The starting design is a 67-residue minibinder that lays two helices against the YdaF protein from Weissella. All structures and effects on binding described here come from computation rather than experiment.

Target sequence: MGELKTRLANLTQFESERLVMRHAVETDAADMYELFHDPEVTRWIHVPVPESVAETLEYSIRRYHLADPLGKYVLIEKASGKMIGSIDIRLTEKNASAETGYVLNHDYWGAGYMTEALKAVIRVGFEQLGLHRIESYHAPANAASGRVMQRAGMTYEGRLRDYERLPNGTFVDSNVYSILKTEYDH

Starting design: MPRRVDPADFKYVVDRSVAWYDANLGARKSPGEPDRAYLDILYDARQYLREGLTPDEAVAKYIELVR

The two are predicted to dock like this:
Amino acid sequence: MGELKTRLANLTQFESERLVMRHAVETDAADMYELFHDPEVTRWIHVPVPESVAETLEYSIRRYHLADPLGKYVLIEKASGKMIGSIDIRLTEKNASAETGYVLNHDYWGAGYMTEALKAVIRVGFEQLGLHRIESYHAPANAASGRVMQRAGMTYEGRLRDYERLPNGTFVDSNVYSILKTEYDH
Amino acid sequence: MPRRVDPADFKYVVDRSVAWYDANLGARKSPGEPDRAYLDILYDARQYLREGLTPDEAVAKYIELVR
């Protein structure tokens, strides 16, 4: 296991003002079902839409989160203890870089939670993991996600043509944002 | 309207698609790509079964698109 991967494995939990980011547990299943059962949440992302809490527990928690927790976190609202979203860190070790993606429960939109979580990932990514670059992608029509990245201090790099192939065979563009360690320090 | 998918059919499609991915693509992919592929398999299995494909047709369609 490389040095960056070891640091990420040791980063089992981190916090922001209102959130704890930790690995998922089986008792998150009901909140995770609520998160992904909402069509407004899944509109811009191509993730499984569960039909039950039992399906969420088996396929999302057991077979995905618990099977390989590295870099996969749920967002826990400190005030309620509720799991309200997820955020991840996917390393490219040779480049000292990571990609991050996220999702938030629809009822918690508009209160700065996603920007707060993204800033926390940027902080731990530079300060604890030793990354050089962190990047994130969004569908161009999902302007709200782009605003989250801007508010977190990331720089727009461009629109990648036909970057993602959808299940129906269609290709779609992605916008790319990033932040460098040198920008974070200054 | 989306139809509720039989859990047994969903399990069959997921398990068969994962087995095919692991046997044909999984060893050649970068770290992280198996995670994305797994999520795509779950998404595709739901969609194809809701569209009325049989479980075997759903597996075949997944394979055709990712080959």
């Amino acid at each position: 296991m490389g040095e960056l991967k070891t640091r990420l494995a040791n980063l089992t939990q981190f916090e922001s003002e209102r959130l704890v980011m930790r690995h998922a547990v089986e008792t998150d299943a009901a909140d995770m079902y609520e998160l992904f059962h909402d069509p407004e949440v899944t509109r811009w992302i191509h993730v499984p839409v569960p039909e039950s809490v039992a399906e969420t527990l088996e396929y999302s928690i057991r077979r995905y989160h618990l099977a390989d927790p590295l870099g996969k976190y749920v967002l826990i609202e400190k005030a309620s203890g509720k799991m309200i979203g997820s955020i991840d860190i996917r390393l490219t070790e040779k480049n000292a870089s990571a990609e991050t993606g996220y999702v938030l429960n629809h009822d918690y939109w508009g209160a700065g939670y996603m920007t707060e979580a993204l800033k926390a990932v940027i902080r731990v990514g530079f300060e604890q993991l030793g990354l050089h670059r962190i990047e994130s992608y969004h569908a161009p029509a999902n302007a709200a996600s782009g605003r989250v990245m801007q508010r977190a201090g990331m720089t727009y790099e461009g629109r990648l043509r036909d970057y993602e192939r959808l299940p129906n065979g269609t290709f779609v563009d992605s916008n790319v944002y990033s932040i460098l360690k040198t920008e974070y320090d200054h | 309207m989306p139809r509720r998918v039989d859990p047994a059919d969903f399990k069959y499609v997921v398990d068969r698609s994962v087995a095919w991915y692991d046997a044909n693509l999984g060893a050649r992919k970068s770290p992280g790509e198996p995670d994305r592929a797994y999520l795509d398999i779950l998404y595709d299995a739901r969609q194809y079964l809701r569209e009325g494909l049989t479980p075997d047709e759903a597996v075949a369609k997944y394979i055709e698109l990712v080959r």

On the binder's first helix, Phe10 and Val14 rest against the target's Tyr59, and Asp15 pairs with the target's Arg63. The second helix makes the longer contact. Its Asp35, Tyr38 and Leu39 gather around the target's Tyr64, its Leu42 and Tyr43 meet the target loop containing Val47 and Pro48, and its Arg46 and Arg50 form salt bridges with the target's Glu51.

## Candidate 1: R50Q

Binder Arg50, on the second helix, pairs with target Glu51. Changing it to glutamine is predicted to be neutral, so the starting design stays. Gln50 only grazes Glu51. The salt bridge seems dispensable, perhaps because binder Arg46 also pairs with that glutamate.

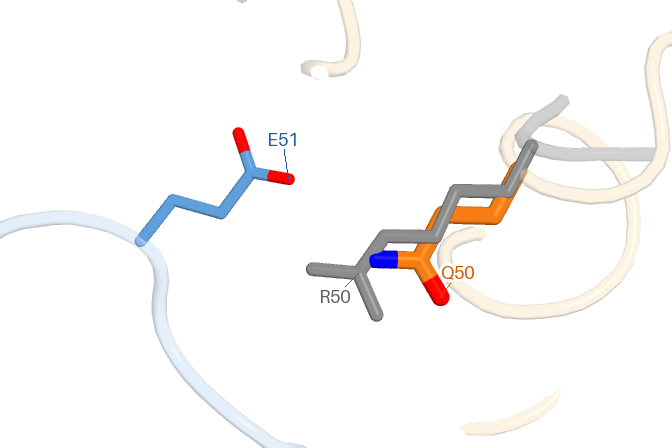
R50Q is shown near target Glu51, with the old side chain gray, the new one orange and the target blue. Each close-up shows one of several predicted models, with close polar atoms joined by dashes; a bond that most other predictions lack is treated as absent in the text.

## Candidate 2: D35I

Binder Asp35, early in the second helix, touches target Tyr64 and forms a salt bridge with target Lys72, while lying near the like-charged Asp68. With isoleucine here, predicted binding is greatly reduced. Ile35 keeps only the Tyr64 contact, suggesting that a nonpolar side chain is a poor partner for this charged patch.

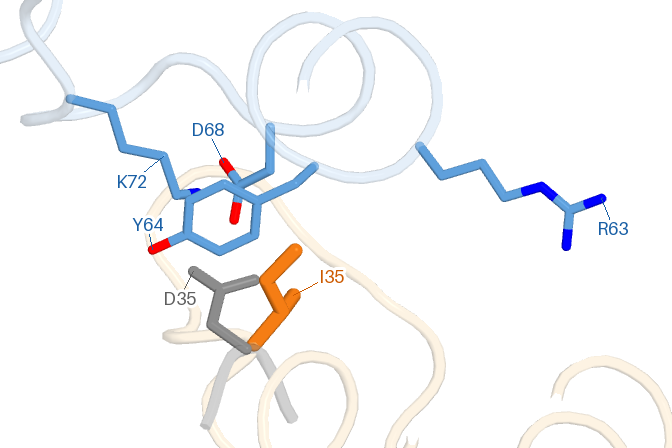
D35I is shown with target Arg63, Tyr64, Asp68 and Lys72.

## Candidate 3: L42R

Binder Leu42, midway along the second helix, nestles against target Pro48 and Tyr59. The arginine variant is predicted to bind far more weakly. It has no reliable placement on the target, plausibly because a long, charged side chain cannot settle between those two rings.

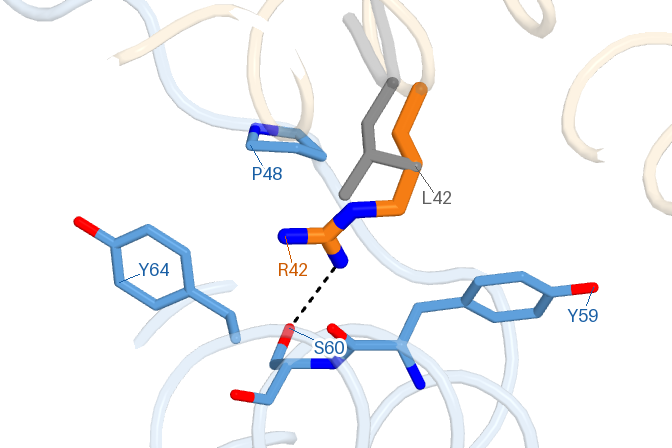
L42R is shown with target Pro48, Tyr59, Ser60 and Tyr64.

## Candidate 4: D35N

Asparagine keeps the shape of binder Asp35, beside target Tyr64, Asp68 and Lys72, but removes its charge. Predicted binding is unchanged, and the starting design is retained. Asn35 still touches Tyr64 and hydrogen-bonds to both Asp68 and Lys72. Taken with the isoleucine result, this suggests that the position needs polarity more than charge.

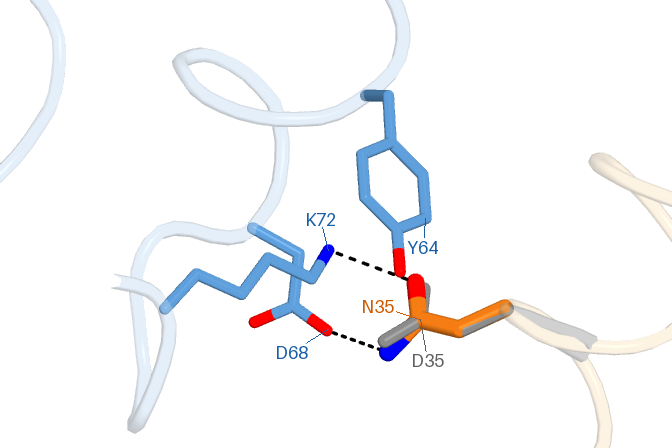
D35N is shown with target Tyr64, Asp68 and Lys72.

## Candidate 5: D44N

Binder Asp44, on the second helix, only brushes target Pro167. The change to asparagine is predicted to be beneficial, and this becomes the best design so far. Asn44 lies against Pro167 and hydrogen-bonds to its backbone. Binder Asp40 also reaches Pro167, while binder Leu39 loses touch with target Pro48. An uncharged side chain can probably approach this loop more easily than a carboxylate.

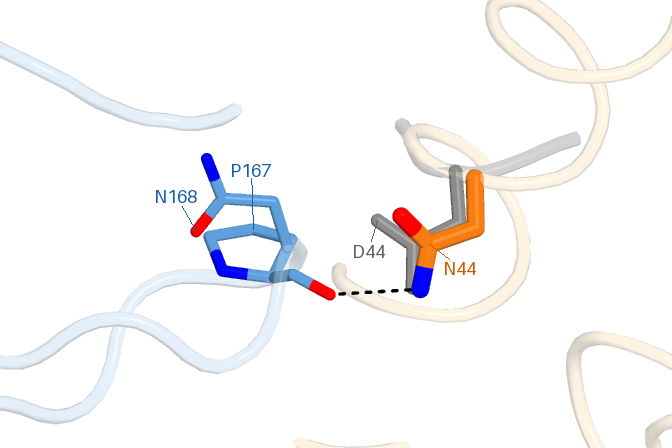
D44N is shown with target Pro167 and Asn168.

## Candidate 6: N44E

Glutamate replaces the new binder Asn44, which contacts target Pro167 and its backbone. Predicted affinity decreases, so asparagine stays. Glu44 still touches Pro167, but the hydrogen bond and binder Asp40's contact are gone, although binder Leu65 gains a backbone hydrogen bond to target Arg165. Both acidic residues now trail asparagine, which points to negative charge as the difficulty.

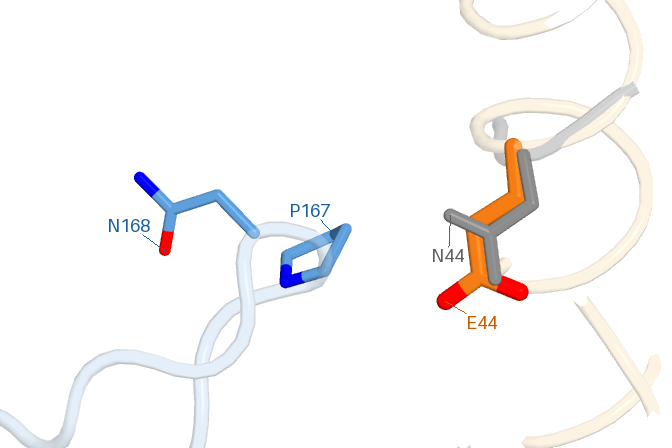
N44E is shown with target Pro167 and Asn168.

## Candidate 7: F10R

Binder Phe10, on the first helix, lies against target Glu55 and Tyr59. With arginine in its place, the modelled interface deteriorates sharply. Arg10 forms salt bridges with target Glu51 and Glu55, but it leaves Tyr59 and the binder shifts, separating binder Asp15 from target Arg63 and binder Asp35 from target Tyr64. The new charge pairs apparently cannot replace the ring's packing.

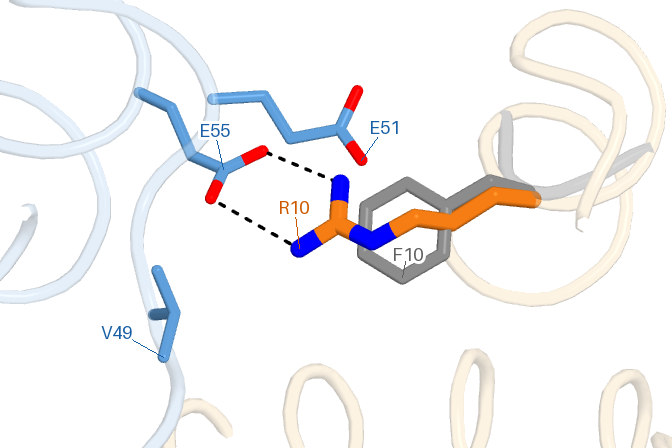
F10R is shown with target Val49, Glu51 and Glu55, the old binder laid onto the new pose.

## Candidate 8: P2G/V5T/P34N

Binder Val5, in the N-terminal loop, hydrogen-bonds through its backbone to target Glu51. Binder Pro2, in the same loop, and Pro34, on the second helix, make no lasting target contact. The modelled interface improves, and all three changes join D44N in the best design so far.

Thr5 keeps the backbone bond and adds a side-chain hydrogen bond to Glu51, while Gly2 and Asn34 stay clear of the target. The threonine hydroxyl is a plausible contributor, but replacing the prolines could also alter the binder's backbone, so no single change can take the credit.

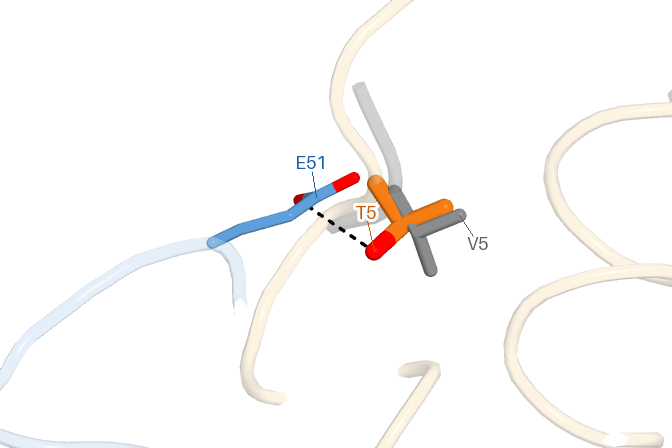
V5T is shown with target Glu51.

## Candidate 9: F10Q/D35Y/Y43E

Binder Phe10 contacts target Glu55 and Tyr59, and binder Asp35 meets target Tyr64 and Lys72. Binder Tyr43, on the second helix, spans target His46, Val47 and Pro167. Together the changes are predicted to be strongly deleterious, leaving no well-defined binding position. Losing two aromatic rings while crowding a polar site could explain this, though the effects cannot be separated.

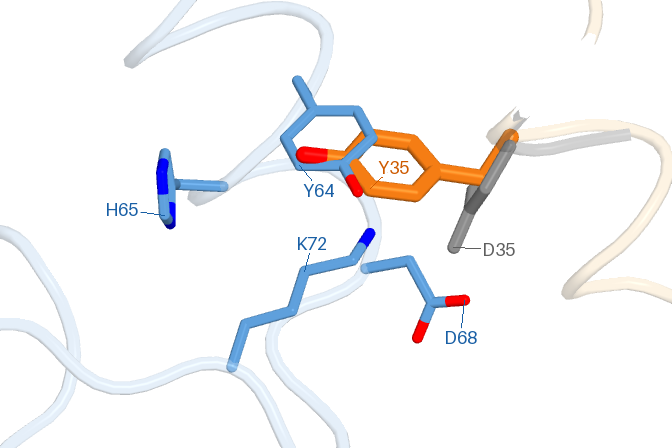
D35Y is shown with target Tyr64, His65, Asp68 and Lys72, the variant laid onto the earlier design's pose.

## Candidate 10: F10W/D15G/R50D

This candidate enlarges binder Phe10, beside target Glu55 and Tyr59, and alters binder Asp15 and Arg50, which pair with target Arg63 and Glu51 respectively. Predicted affinity decreases steeply, and the binder's placement becomes uncertain. Tryptophan may be too bulky, glycine may loosen the first helix, and Asp50 may repel Glu51. Any of these could contribute.

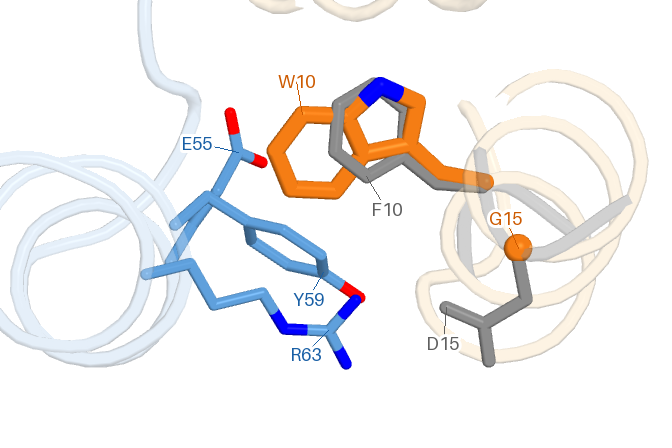
F10W/D15G is shown with target Glu55, Tyr59 and Arg63, the variant laid onto the earlier design's pose.

## Candidate 11: R4K/T5K/Y43I

Binder Arg4 and Thr5 both hydrogen-bond to target Glu51, while binder Tyr43 covers target His46, Val47 and Pro167. This variant is predicted to bind more weakly. Neither lysine holds on to the target, despite its positive charge. Ile43 keeps the tyrosine's partners and adds target Pro48, but binder Tyr38 comes away from target Tyr59, Arg63 and Tyr64. The losses at the N-terminal loop and at Tyr38 may both matter.

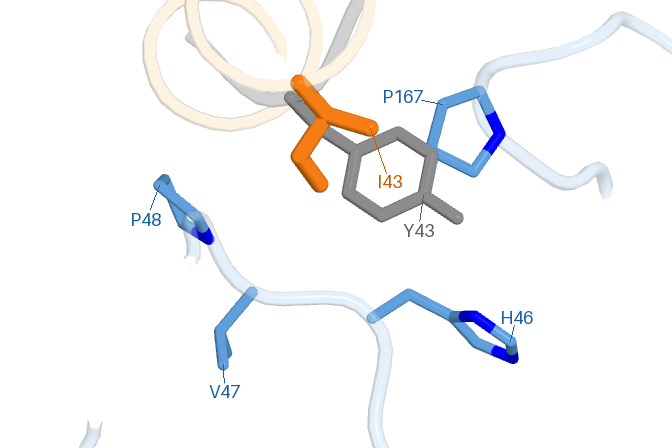
Y43I is shown with target His46, Val47, Pro48 and Pro167.

## Candidate 12: N44L

Binder Asn44 touches target Pro167 and hydrogen-bonds to its backbone. Leucine is predicted to be neutral here, and asparagine is kept. Leu44 rests on Pro167 without a hydrogen bond, so that bond appears optional, or replaceable by nonpolar contact. What asparagine and leucine share, unlike aspartate and glutamate, is the absence of charge.

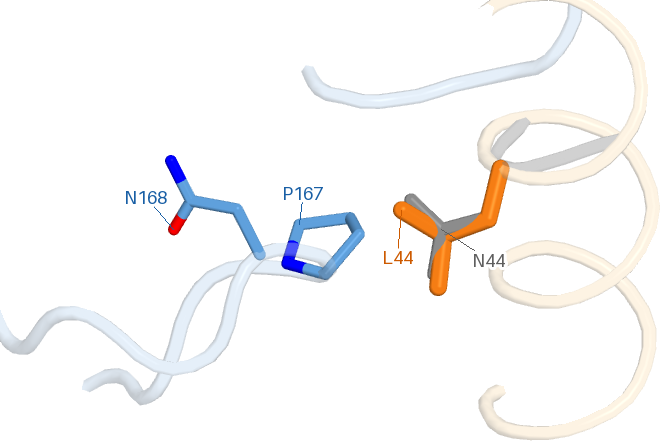
N44L is shown with target Pro167 and Asn168.

## Candidate 13: F10L/D15L/Y43L

Leucines replace binder Phe10, against target Glu55 and Tyr59; binder Asp15, paired with target Arg63; and binder Tyr43, against target His46, Val47 and Pro167. Predicted binding is severely reduced, with no dependable arrangement of the complex. Hydrophobicity alone may not make up for two flat rings and a salt bridge, but the individual costs are unknown.

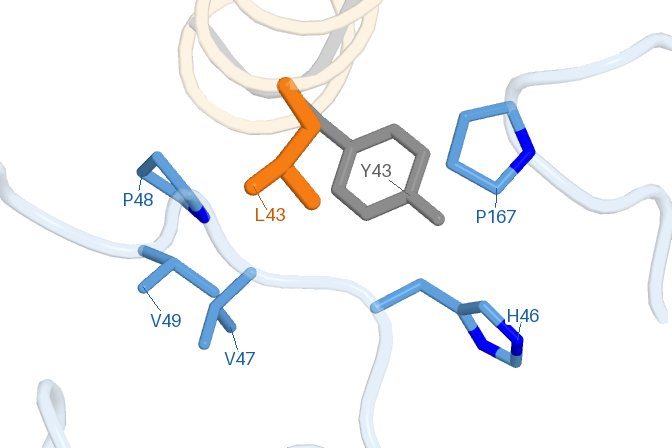
Y43L is shown with target His46, Val47, Pro48, Val49 and Pro167, the variant laid onto the earlier design's pose.

## Candidate 14: K11F/D40E/L65I

Binder Lys11, on the first helix, sits near the like-charged target Arg63. Binder Asp40 touches target Pro167, and binder Leu65, on the third helix, touches target Asn168. The modelled interface deteriorates greatly, and the binder finds no convincing position. The earlier contacts do not explain this, since two changes are conservative and the other removes a possible repulsion.

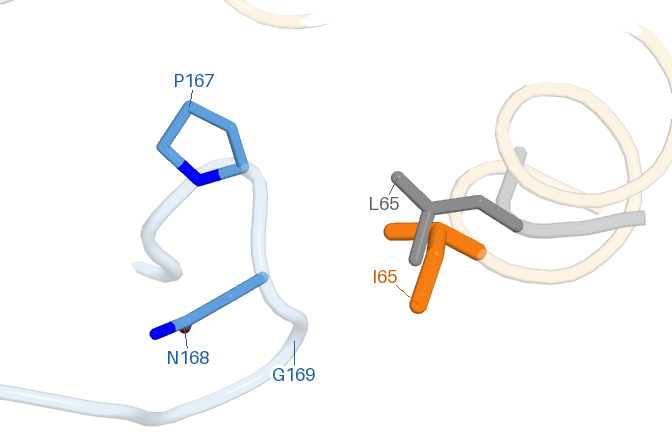
L65I is shown with target Pro167, Asn168 and Gly169.

## Candidate 15: Y43W

Tryptophan replaces binder Tyr43, which contacts target His46, Val47 and Pro167. Predicted affinity holds about level, so tyrosine remains. Trp43 keeps Pro167 and trades the other partners for target Pro48 and Asn168. Binder Arg46 gains contact with Pro48, while binder Arg36 loses its hydrogen bond to the backbone of target His46. The larger ring seems to redistribute contacts without net gain.

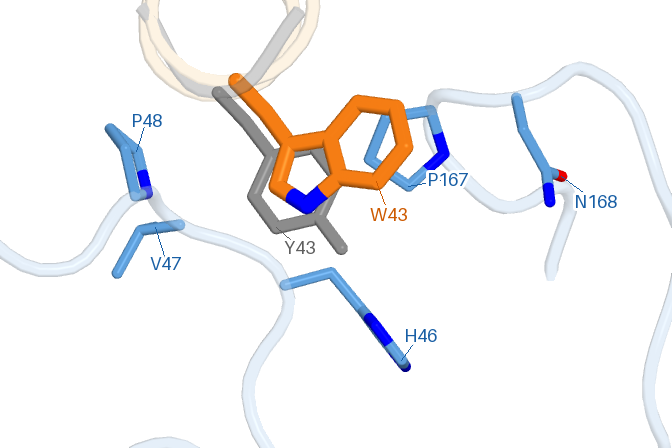
Y43W is shown with target His46, Val47, Pro48, Pro167 and Asn168.

## Candidate 16: L39F

Binder Leu39, on the second helix, leans against target Tyr64. Phenylalanine leaves predicted binding essentially unchanged and is not carried forward. Phe39 touches both Tyr64 and target Val47. Binder Arg36 swaps its bond to target His46 for a salt bridge with target Glu164, and binder Tyr38 loses contact with target Arg63. The ring appears to fit, with gains and losses roughly balancing.

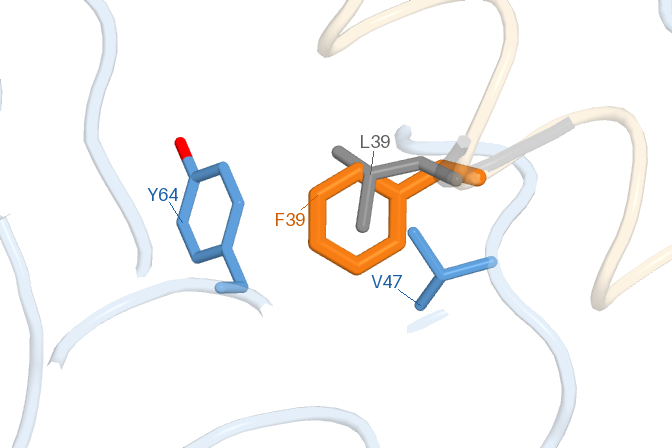
L39F is shown with target Val47 and Tyr64.

## Candidate 17: R36V/D40F/L65E

Binder Arg36 hydrogen-bonds to the backbone of target His46, while binder Asp40 and Leu65 touch target Pro167 and Asn168 respectively. The combination is predicted to bind much more weakly. Phe40 still meets Pro167, but Val36 and Glu65 have no stable partners. The binder shifts, and its Tyr38 loses target Tyr59 and Arg63. Arg36 and Leu65 may help hold it in position, although Arg36's His46 bond was also lost in two neutral candidates.

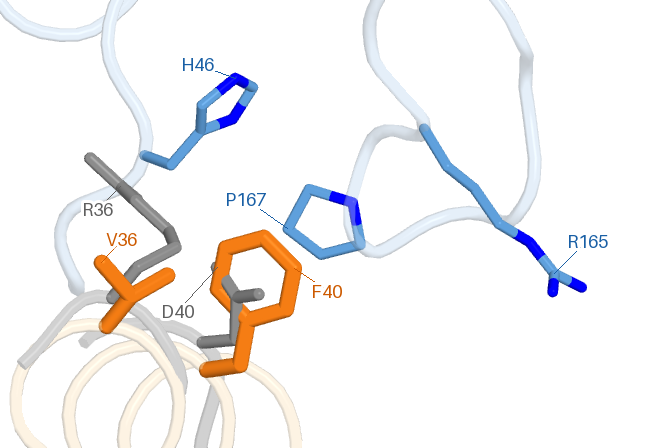
D40F/R36V is shown with target His46, Arg165 and Pro167.

## Candidate 18: K11L/Y38Q/Y43M

Binder Lys11 lies near target Arg63. Binder Tyr38 hydrogen-bonds to the backbone of target Tyr59 and rests against target Arg63 and Tyr64, while binder Tyr43 covers target His46, Val47 and Pro167. Predicted affinity decreases substantially. Leu11 hardly reaches the target, and Gln38 makes only a hydrogen bond to the Arg63 backbone. Met43 keeps the tyrosine's partners and adds target Pro48. Losing the Tyr38 ring is a likely cause, though it is not isolated.

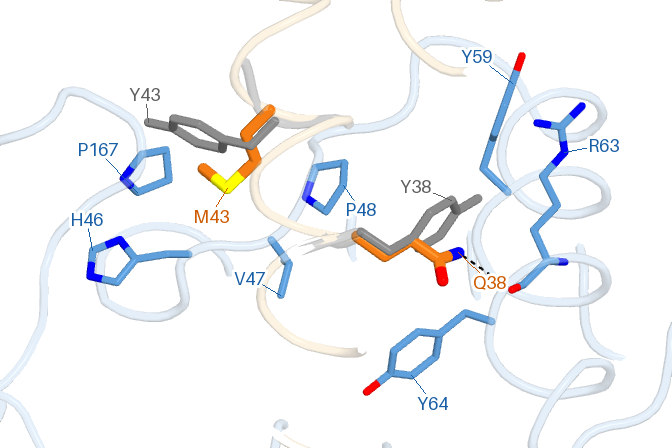
Y43M/Y38Q is shown with target His46, Val47, Pro48, Tyr59, Arg63, Tyr64 and Pro167.

## What this target wants

The best design overall is candidate 8, carrying P2G/V5T/P34N/D44N. It is predicted to bind far more tightly than the starting design, and its interface is modelled with confidence.

Final design: MGRRTDPADFKYVVDRSVAWYDANLGARKSPGENDRAYLDILYNARQYLREGLTPDEAVAKYIELVR

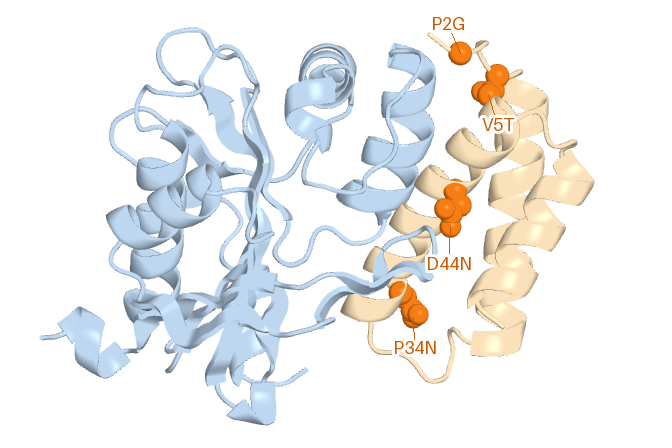
The final complex is shown with the target pale blue, the binder pale orange and the side chains that differ from the start as orange spheres.

The predictions favor a nonpolar core around target Pro48, Tyr59 and Tyr64, formed by binder Phe10, Val14, Tyr38, Leu39 and Leu42. Arginine at binder position 10 or 42 is strongly disfavored. Position 39 accepts leucine or phenylalanine, and position 43 accepts tyrosine or tryptophan. The case for keeping Tyr38, Asp15 and an aromatic ring at 43 is less certain, because it rests on combined changes.

Around that core, the predictions favor a small polar residue at binder position 35, either aspartate or asparagine, facing target Asp68 and Lys72; isoleucine should be avoided there. Near target Glu51, they favor a binder loop with Arg4 and Thr5, again on evidence from combined changes, while binder Arg50 can give way to glutamine. Beside target Pro167, they favor an uncharged residue such as asparagine or leucine at binder position 44, and disfavor an acidic one.